Target, the fused toxin protein of Sistrurus catenatus edwardsii: QDPPRFCSLPAETGECRGRIPRFYYNSASKQCEQFFYSGCGGNANNFETKDQCHYTCVEKPGVCPPRPQQQGQEGKNCENDWKCPGQQKCCRYRGKTECKDAVFEKFASTTRTPTSIGSTPVGSSVPT

Starting design, an 86-residue minibinder: MSEKERAIERLRRLGERAAREAKTERERRRIEEQTPIILESLRKGYLPANLFRFIRRLYGPYLSEEERRELEEIIEILKRYGKYGQ

Predicted structure:
């Protein structure tokens, strides 16, 4: 599978007057770099965070799953997600890489510490 | 035809309308060049938030209020099918 084609587009500031820091994939350097976006126009090679750019243009979407229990496969290296079939990602485990199905769960959302006062969601525990 | 495929086709039509309403040939070409790239990403299940923001910026200026409402509806539908984790 190929990376999204919009990742090959140049960074475009657009024609408005803002100066909003954004990230784009620089295909020459093969990494995400910052540029200042005007606020309108441009193209889809334009991301709010470096992580979003990275997981869009450098790697396939989603995150690598936890390491499988019986891991230790040797000799199976992939250079990047685009060397993996389908929507699999090239995941690194203990110094080795291998293709795995991506995970799209929300378990990584900062952990759930809203803090807080804790009356609301915190109190309700969970088990139902 | 699935709900996702229907939403993508509706988006394609909105892109065509936006291109017809564009004020300059440069704007029209931008819409016409970017729309296939957008649709390809959506079909592959690649639905990052920046893509939806771009879609609004690309088409929105040339759509009526009713069409922009339809665009938001389409985006809402597509978000339900994007399991990419953020």
């Amino acid at each position: 599978q190929d990376p999204p084609r919009f990742c090959s587009l140049p960074a475009e500031t657009g024609e408005c007057r803002g100066r909003i820091p954004r990230f784009y994939y620089n295909s020459a350097s093969k990494q995400c770099e910052q540029f200042f976006y005007s606020g309108c126009g441009g193209n889809a090679n334009n991301f709010e965070t470096k992580d979003q750019c990275h997981y869009t243009c450098v790697e396939k979407p989603g995150v690598c799953p936890p390491r499988p229990q019986q891991q230790g496969q040797e000799g199976k290296n992939c250079e990047n997600d685009w060397k993996c079939p389908g929507q699999q990602k090239c995941c690194r485990y203990r110094g080795k890489t291998e293709c795995k199905d991506a995970v799209f769960e929300k378990f990584a959302s900062t952990t759930r510490t809203p803090t807080s006062i804790g009356s609301t969601p915190v109190g309700s525990s969970v088990p139902t | 035809m699935s709900e996702k495929e229907r939403a993508i086709e509706r988006l394609r039509r909105l892109g065509e309308r936006a291109a017809r309403e564009a004020k300059t040939e440069r704007e029209r070409r931008r819409i016409e060049e970017q729309t296939p790239i957008i649709l390809e990403s959506l079909r592959k299940g690649y639905l990052p938030a920046n893509l939806f923001r771009f879609i609004r910026r690309l088409y929105g200026p040339y759509l009526s209020e009713e069409e922009r409402r339809e665009l938001e509806e389409i985006i809402e539908i597509l978000k339900r099918y994007g399991k990419y984790g953020q």

The site centers on target F6, a helical residue contacted by binder I37 and S41 from helix 2 and L51 from helix 3. Nearby, the target loop around G42 to N46 meets binder R30, N50 and F54. Salt bridges include binder E40 to target R5 and binder R53 to target E48, while binder loop residues Y46, P48 and Y84 touch target P4, T56 and P61, respectively.

Every structure here, and every gain, loss or tie, is computed rather than measured. Each trial mutates the working design, meaning the best binder so far, and is compared with it.

## Trial 1: I37->Y + F54->W + R57->F

With I37->Y + F54->W + R57->F, the binder scores far below the starting design. Originally, binder I37 lies against target R5 and F6, F54 covers target G42 to A44, and R57 hydrogen bonds to target Y37. The mutant cannot be placed reliably on the target. These bulky rings may crowd the interface, but no single mutation can be blamed.

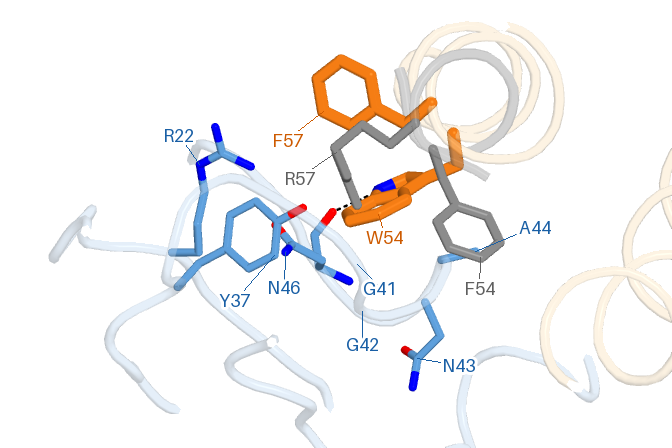
Binder F54->W + R57->F near target R22, Y37 and G41 to A44, with old side chains in gray, new ones in orange and target residues in blue. Here and below, any dashes link polar atoms that lie close in one sampled model; the text follows the consensus of the predictions, so the two can differ.

## Trial 2: G85->L

G85->L scores about level with the starting design and is not kept. This glycine, in the binder's terminal loop, has no stable target contact, whereas leucine rests against target Q87 and hydrogen bonds to it through the backbone. The pose also shifts, and binder N50 loses its hydrogen bond to the target N46 backbone, so gains and losses may cancel.

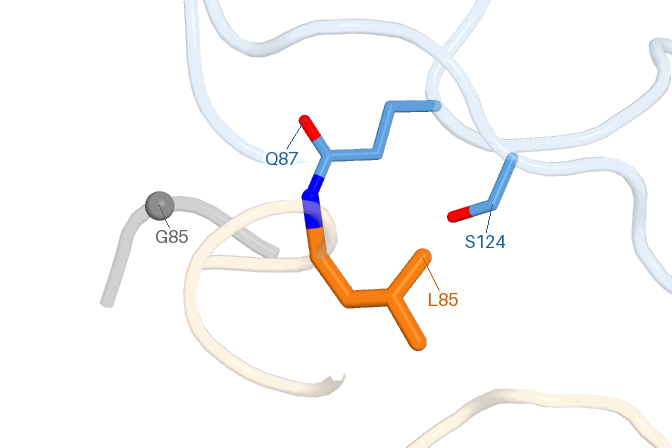
Binder G85->L near target Q87 and S124, with the old binder overlaid on the new pose.

## Trial 3: R53->Y + G85->V

The modelled interface deteriorates sharply with R53->Y + G85->V. Binder R53 had a salt bridge to target E48, which neutral tyrosine cannot form, while G85 had no lasting contact. Losing the charge is a plausible cause, though valine also restricts the backbone more than glycine, and there is no dependable pose to inspect.

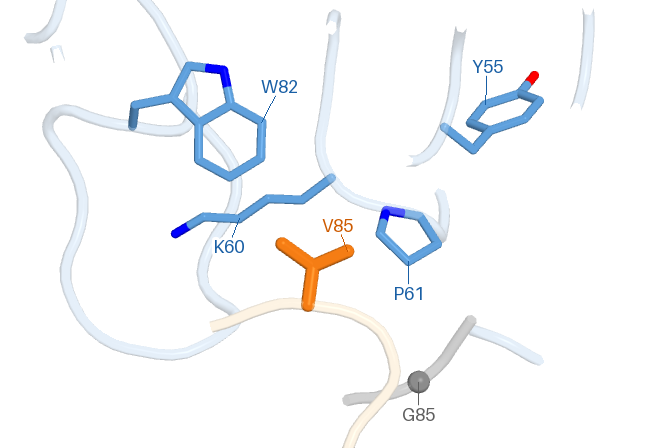
Binder G85->V near target Y55, K60, P61 and W82, with the old binder overlaid on the new pose.

## Trial 4: P36->E + F54->H + G85->L

P36->E + F54->H + G85->L outperforms the starting design in silico and becomes the working design. Binder P36 did not engage the target, but E36 forms a salt bridge with target R5, and removing a proline may also steady helix 2. Binder H54 keeps the phenylalanine's contacts with target N43 and A44 while giving up G42. Binder L85 only grazes target Q52, Y55 and T56. The new charge pair is an attractive explanation, since G85->L alone was neutral, but its effect is not separated from that of the histidine.

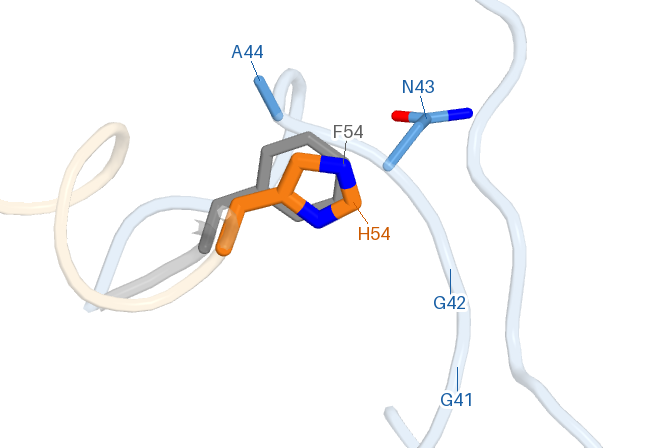
Binder F54->H beside target G41, G42, N43 and A44.

## Trial 5: E40->D + N50->L + R57->W

The combination E40->D + N50->L + R57->W scores below the working design. The shorter binder D40 still touches target R5 but loses the salt bridge. Binder L50 contacts target N46, yet cannot reproduce asparagine's hydrogen bonds to the target backbone. At binder position 57, a hydrogen bond to the target G39 backbone gives way to packing against target E12, G41 and G42. The pose moves, and binder S41 and L51 both leave target F6. Trading polar bonds for nonpolar contact seems a poor exchange here.

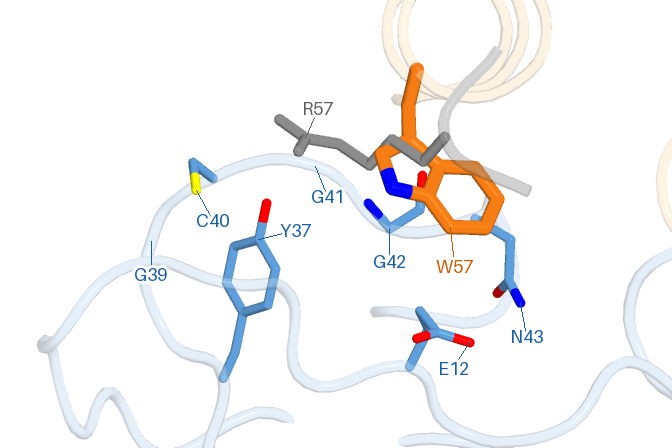
Binder R57->W near target E12, Y37 and G39 to N43.

## Trial 6: H54->N

H54->N underperforms heavily in silico. Binder H54 sat against target N43 and A44, and with asparagine no convincing pose emerges. Both side chains can hydrogen bond, so the likely loss is the flat ring surface that histidine lays on this loop.

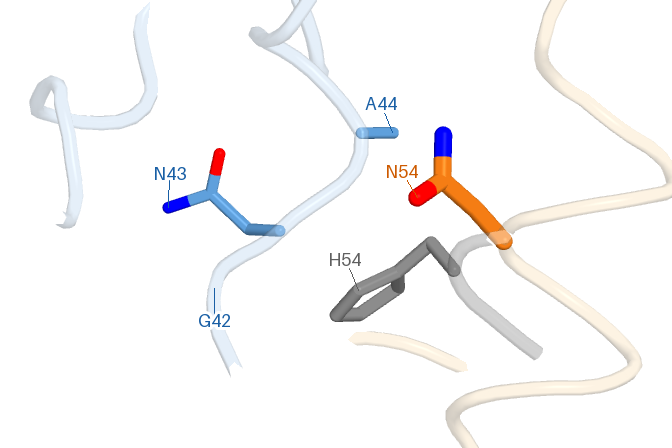
Binder H54->N next to target G42, N43 and A44.

## Trial 7: Q34->Y + H54->F

After Q34->Y + H54->F, the modelled interface deteriorates. On helix 2, binder Y34 retains glutamine's contact with target N43, reaches target L9 and hydrogen bonds to target E12. Binder F54 regains target G42. However, the pose shifts and binder R53 no longer packs against target E48. Local gains may come at the expense of the overall fit, although either mutation could be responsible.

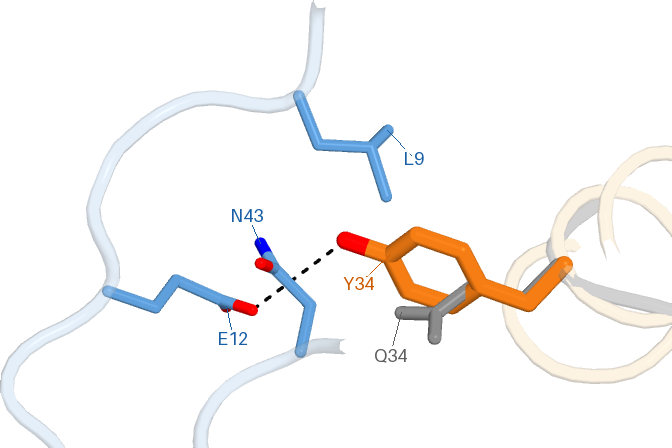
Binder Q34->Y near target L9, E12 and N43, with the old binder superimposed on the new pose.

## Trial 8: R53->Y

On its own, R53->Y scores below the working design. The arginine both lies along target E48 and pairs with its charge, while tyrosine finds no consistent partner. This isolates a cost that trial 3 only suggested, and argues for a long, positive side chain at this point on helix 3.

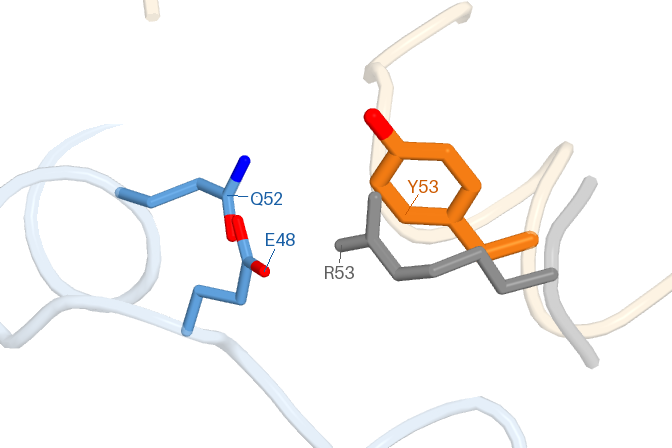
Binder R53->Y with target E48 and Q52.

## Trial 9: L51->D

L51->D falls far below the working design in silico. Binder L51 rested on target F6, and the mutant has no trustworthy pose. Aspartate offers little hydrophobic surface and is costly to remove from water, which probably makes it a bad neighbor for that ring.

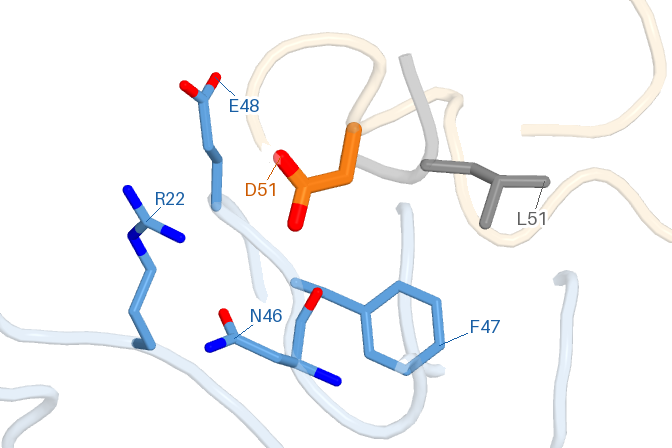
Binder L51->D with target R22, N46, F47 and E48, the old binder overlaid on the new pose.

## Trial 10: P48->T + Y59->F

The modelled interface improves with P48->T + Y59->F, and both mutations join the working design. Binder P48 had been packing against target F6, whereas T48 merely brushes target F6 and T56. Binder position 59, on helix 3, has no stable target contact before or after. The contacts do not explain the gain, which might arise from the binder's own loop geometry or internal packing.

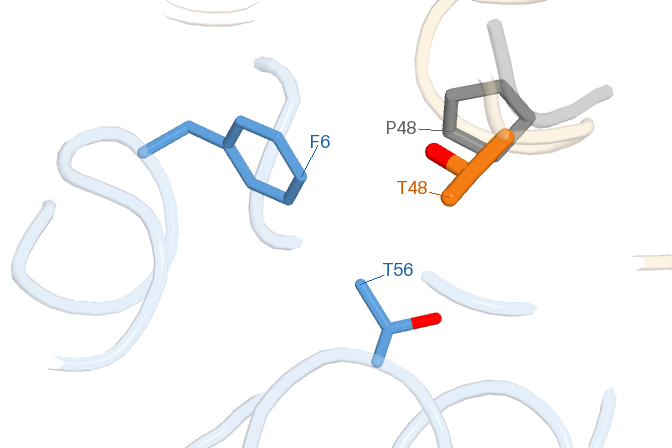
Binder P48->T beside target F6 and T56.

## Trial 11: Q34->A

Q34->A leaves the modelled interface about as good as before and is not adopted. Alanine gives up glutamine's hydrogen bond to the target G42 backbone and its contact with target N43. Other contacts appear, including binder E40 against target R5 and binder T48 against target T56, and may compensate. Binder Q34 looks dispensable despite its hydrogen bond.

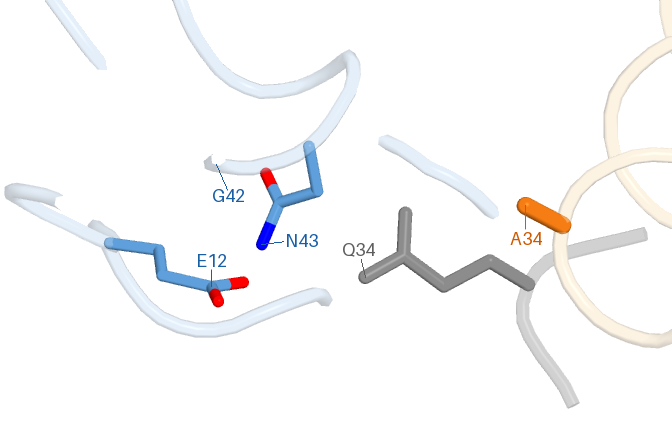
Binder Q34->A near target E12, G42 and N43.

## Trial 12: H54->N

Made in the updated working design, H54->N again scores far below it. This time there is a pose to examine: binder N54 touches target A44 and hydrogen bonds to the target N46 backbone, but loses target N43. Binder N50 also switches its backbone partner from target A44 to N46. New hydrogen bonds apparently cannot replace the ring's fit on this loop.

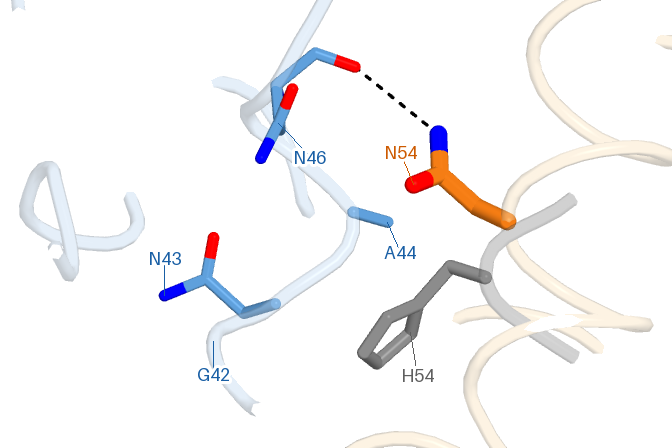
Binder H54->N with target G42, N43, A44 and N46.

## Trial 13: R43->E + A49->P

R43->E + A49->P roughly ties with the working design in silico, so neither mutation is carried forward. Binder positions 43, in helix 2, and 49, in helix 3, make no persistent target contact in either form. The charge reversal is probably tolerated for that reason, and the proline because it sits at the start of its helix, where it disrupts little.

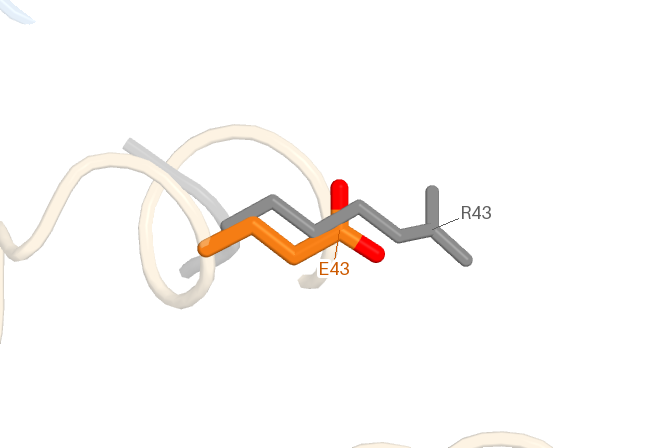
Binder R43->E, with no target residue near enough to be drawn.

## Trial 14: R57->I

With R57->I, the binder scores about the same, and the working design keeps its arginine. Binder R57 hydrogen bonds to target Y37 but also sits near the positive target R22. Isoleucine drops both interactions and touches target G41 in a shifted pose. Relief from charge repulsion may offset the lost bond, though contacts change elsewhere too.

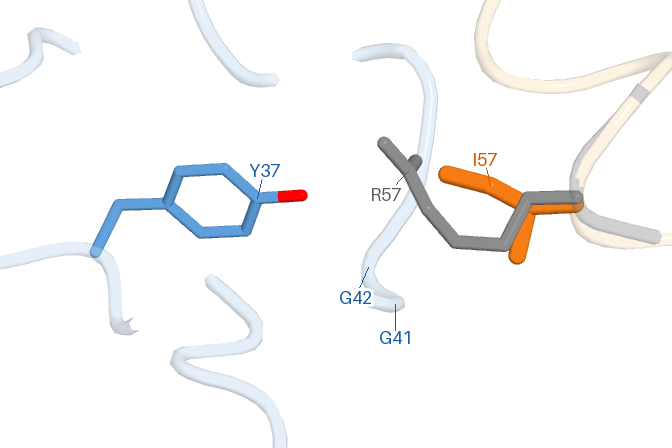
Binder R57->I near target Y37, G41 and G42, with the old binder superimposed on the new pose.

## Trial 15: Y46->F

Y46->F scores above the working design and is carried forward. In the loop between helices 2 and 3, binder Y46 lay against target P4 and W82, and phenylalanine keeps both while adding target P3. Prolines and tryptophan present a largely nonpolar surface, so removing the hydroxyl plausibly lets the ring settle more snugly. As a single mutation, this one can take the credit.

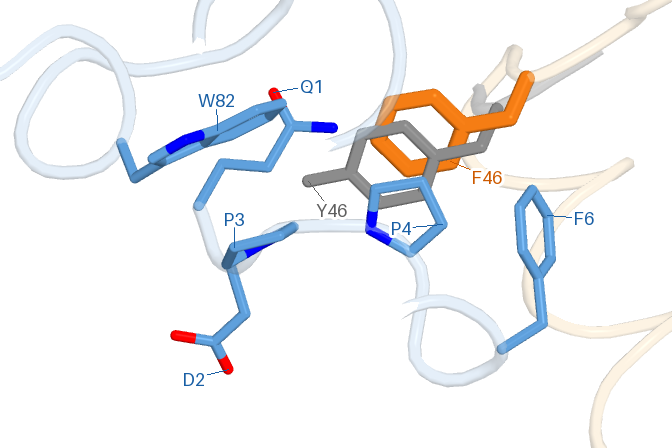
Binder Y46->F among target Q1 to P4, F6 and W82.

## Trial 16: N50->F

N50->F makes the modelled interface deteriorate severely. Binder N50 fits against target F6 and F47 while hydrogen bonding to the target A44 backbone, and the mutant yields no reliable placement. Despite the aromatic neighbors, phenylalanine is probably too large for this spot, and its side chain cannot supply the hydrogen bond.

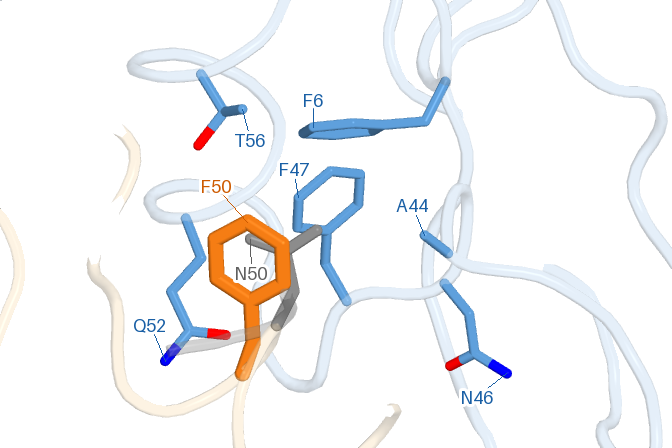
Binder N50->F near target F6, A44, N46 and F47.

## Trial 17: L51->D

In the current background, L51->D once more underperforms by a wide margin in silico. The leucine that contacted target F6 is gone, and the pose is again uncertain. The mutations gained since trial 9 do not rescue it, which supports a need for nonpolar character here.

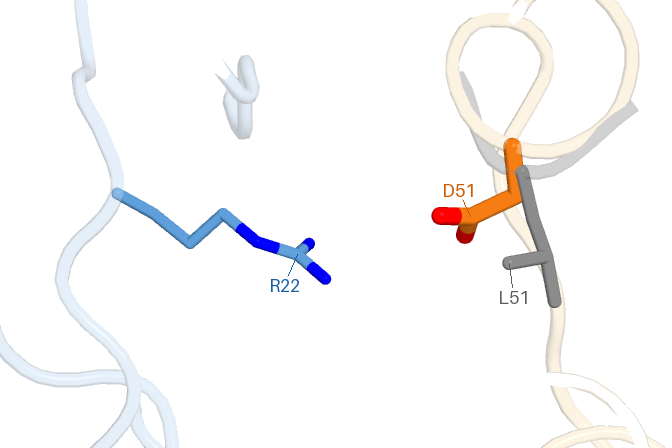
Binder L51->D with target R22, the old binder overlaid on the new pose.

## Trial 18: I37->W + R53->Y

I37->W + R53->Y scores far below the working design. Binder I37 touched target R5, F6 and L9, and tryptophan keeps the latter two while exchanging R5 for target N43 and A44. Binder Y53 hardly reaches target E48, so the salt bridge is gone, and binder R57 loses its hold on target Y37. R53->Y alone cost less in trial 8, suggesting that tryptophan adds harm, although the background has since changed.

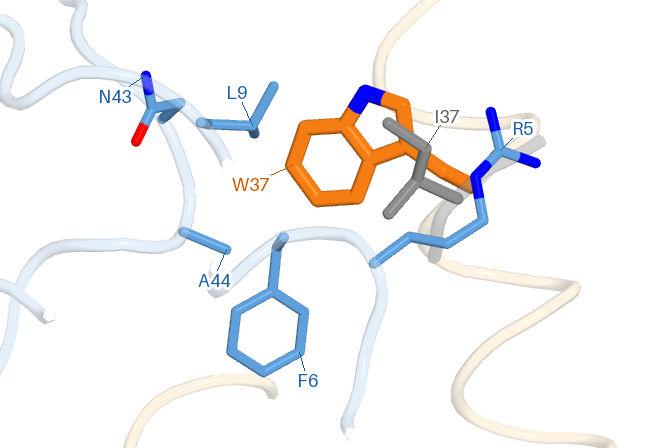
Binder I37->W among target R5, F6, L9, N43 and A44.

## The resulting design and what the target favors

The best design overall comes from trial 15: MSEKERAIERLRRLGERAAREAKTERERRRIEEQTEIILESLRKGFLTANLFRHIRRLFGPYLSEEERRELEEIIEILKRYGKYLQ

It carries P36->E + Y46->F + P48->T + F54->H + Y59->F + G85->L, scores far above the starting design and has a confidently predicted interface.

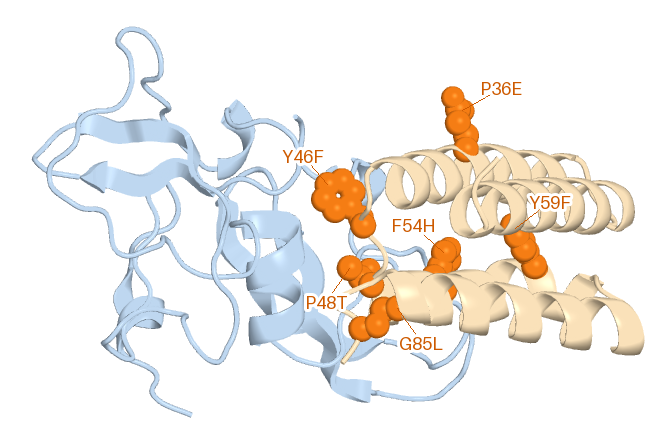
The whole final complex, with the target in pale blue, the binder in pale orange and side chains that differ from the start as orange spheres.

The predictions favor compact side chains around target F6, supplied by binder I37, S41, N50 and L51. Position 51 appears to need a hydrophobic residue, and position 50 a small polar one that can hydrogen bond to the target backbone. Large aromatics at binder position 37 appear only in losing combinations, so isoleucine is the safer choice. Phenylalanine at binder position 46 suits target P3, P4 and W82 better than tyrosine does. Over target N43 and A44, binder position 54 favors a modest ring, with histidine the best supported, though its advantage over phenylalanine is never isolated.

Around this core, the predictions favor complementary charges: binder R53 opposite target E48 and, on less direct evidence, binder E36 and E40 opposite target R5. Binder positions 34, 43, 49, 57 and 85 each tolerate at least one substitution. The changes to avoid for predicted binding are aspartate at 51, a bulky hydrophobe at 50, asparagine in place of the ring at 54, and tyrosine in place of the positive charge at 53.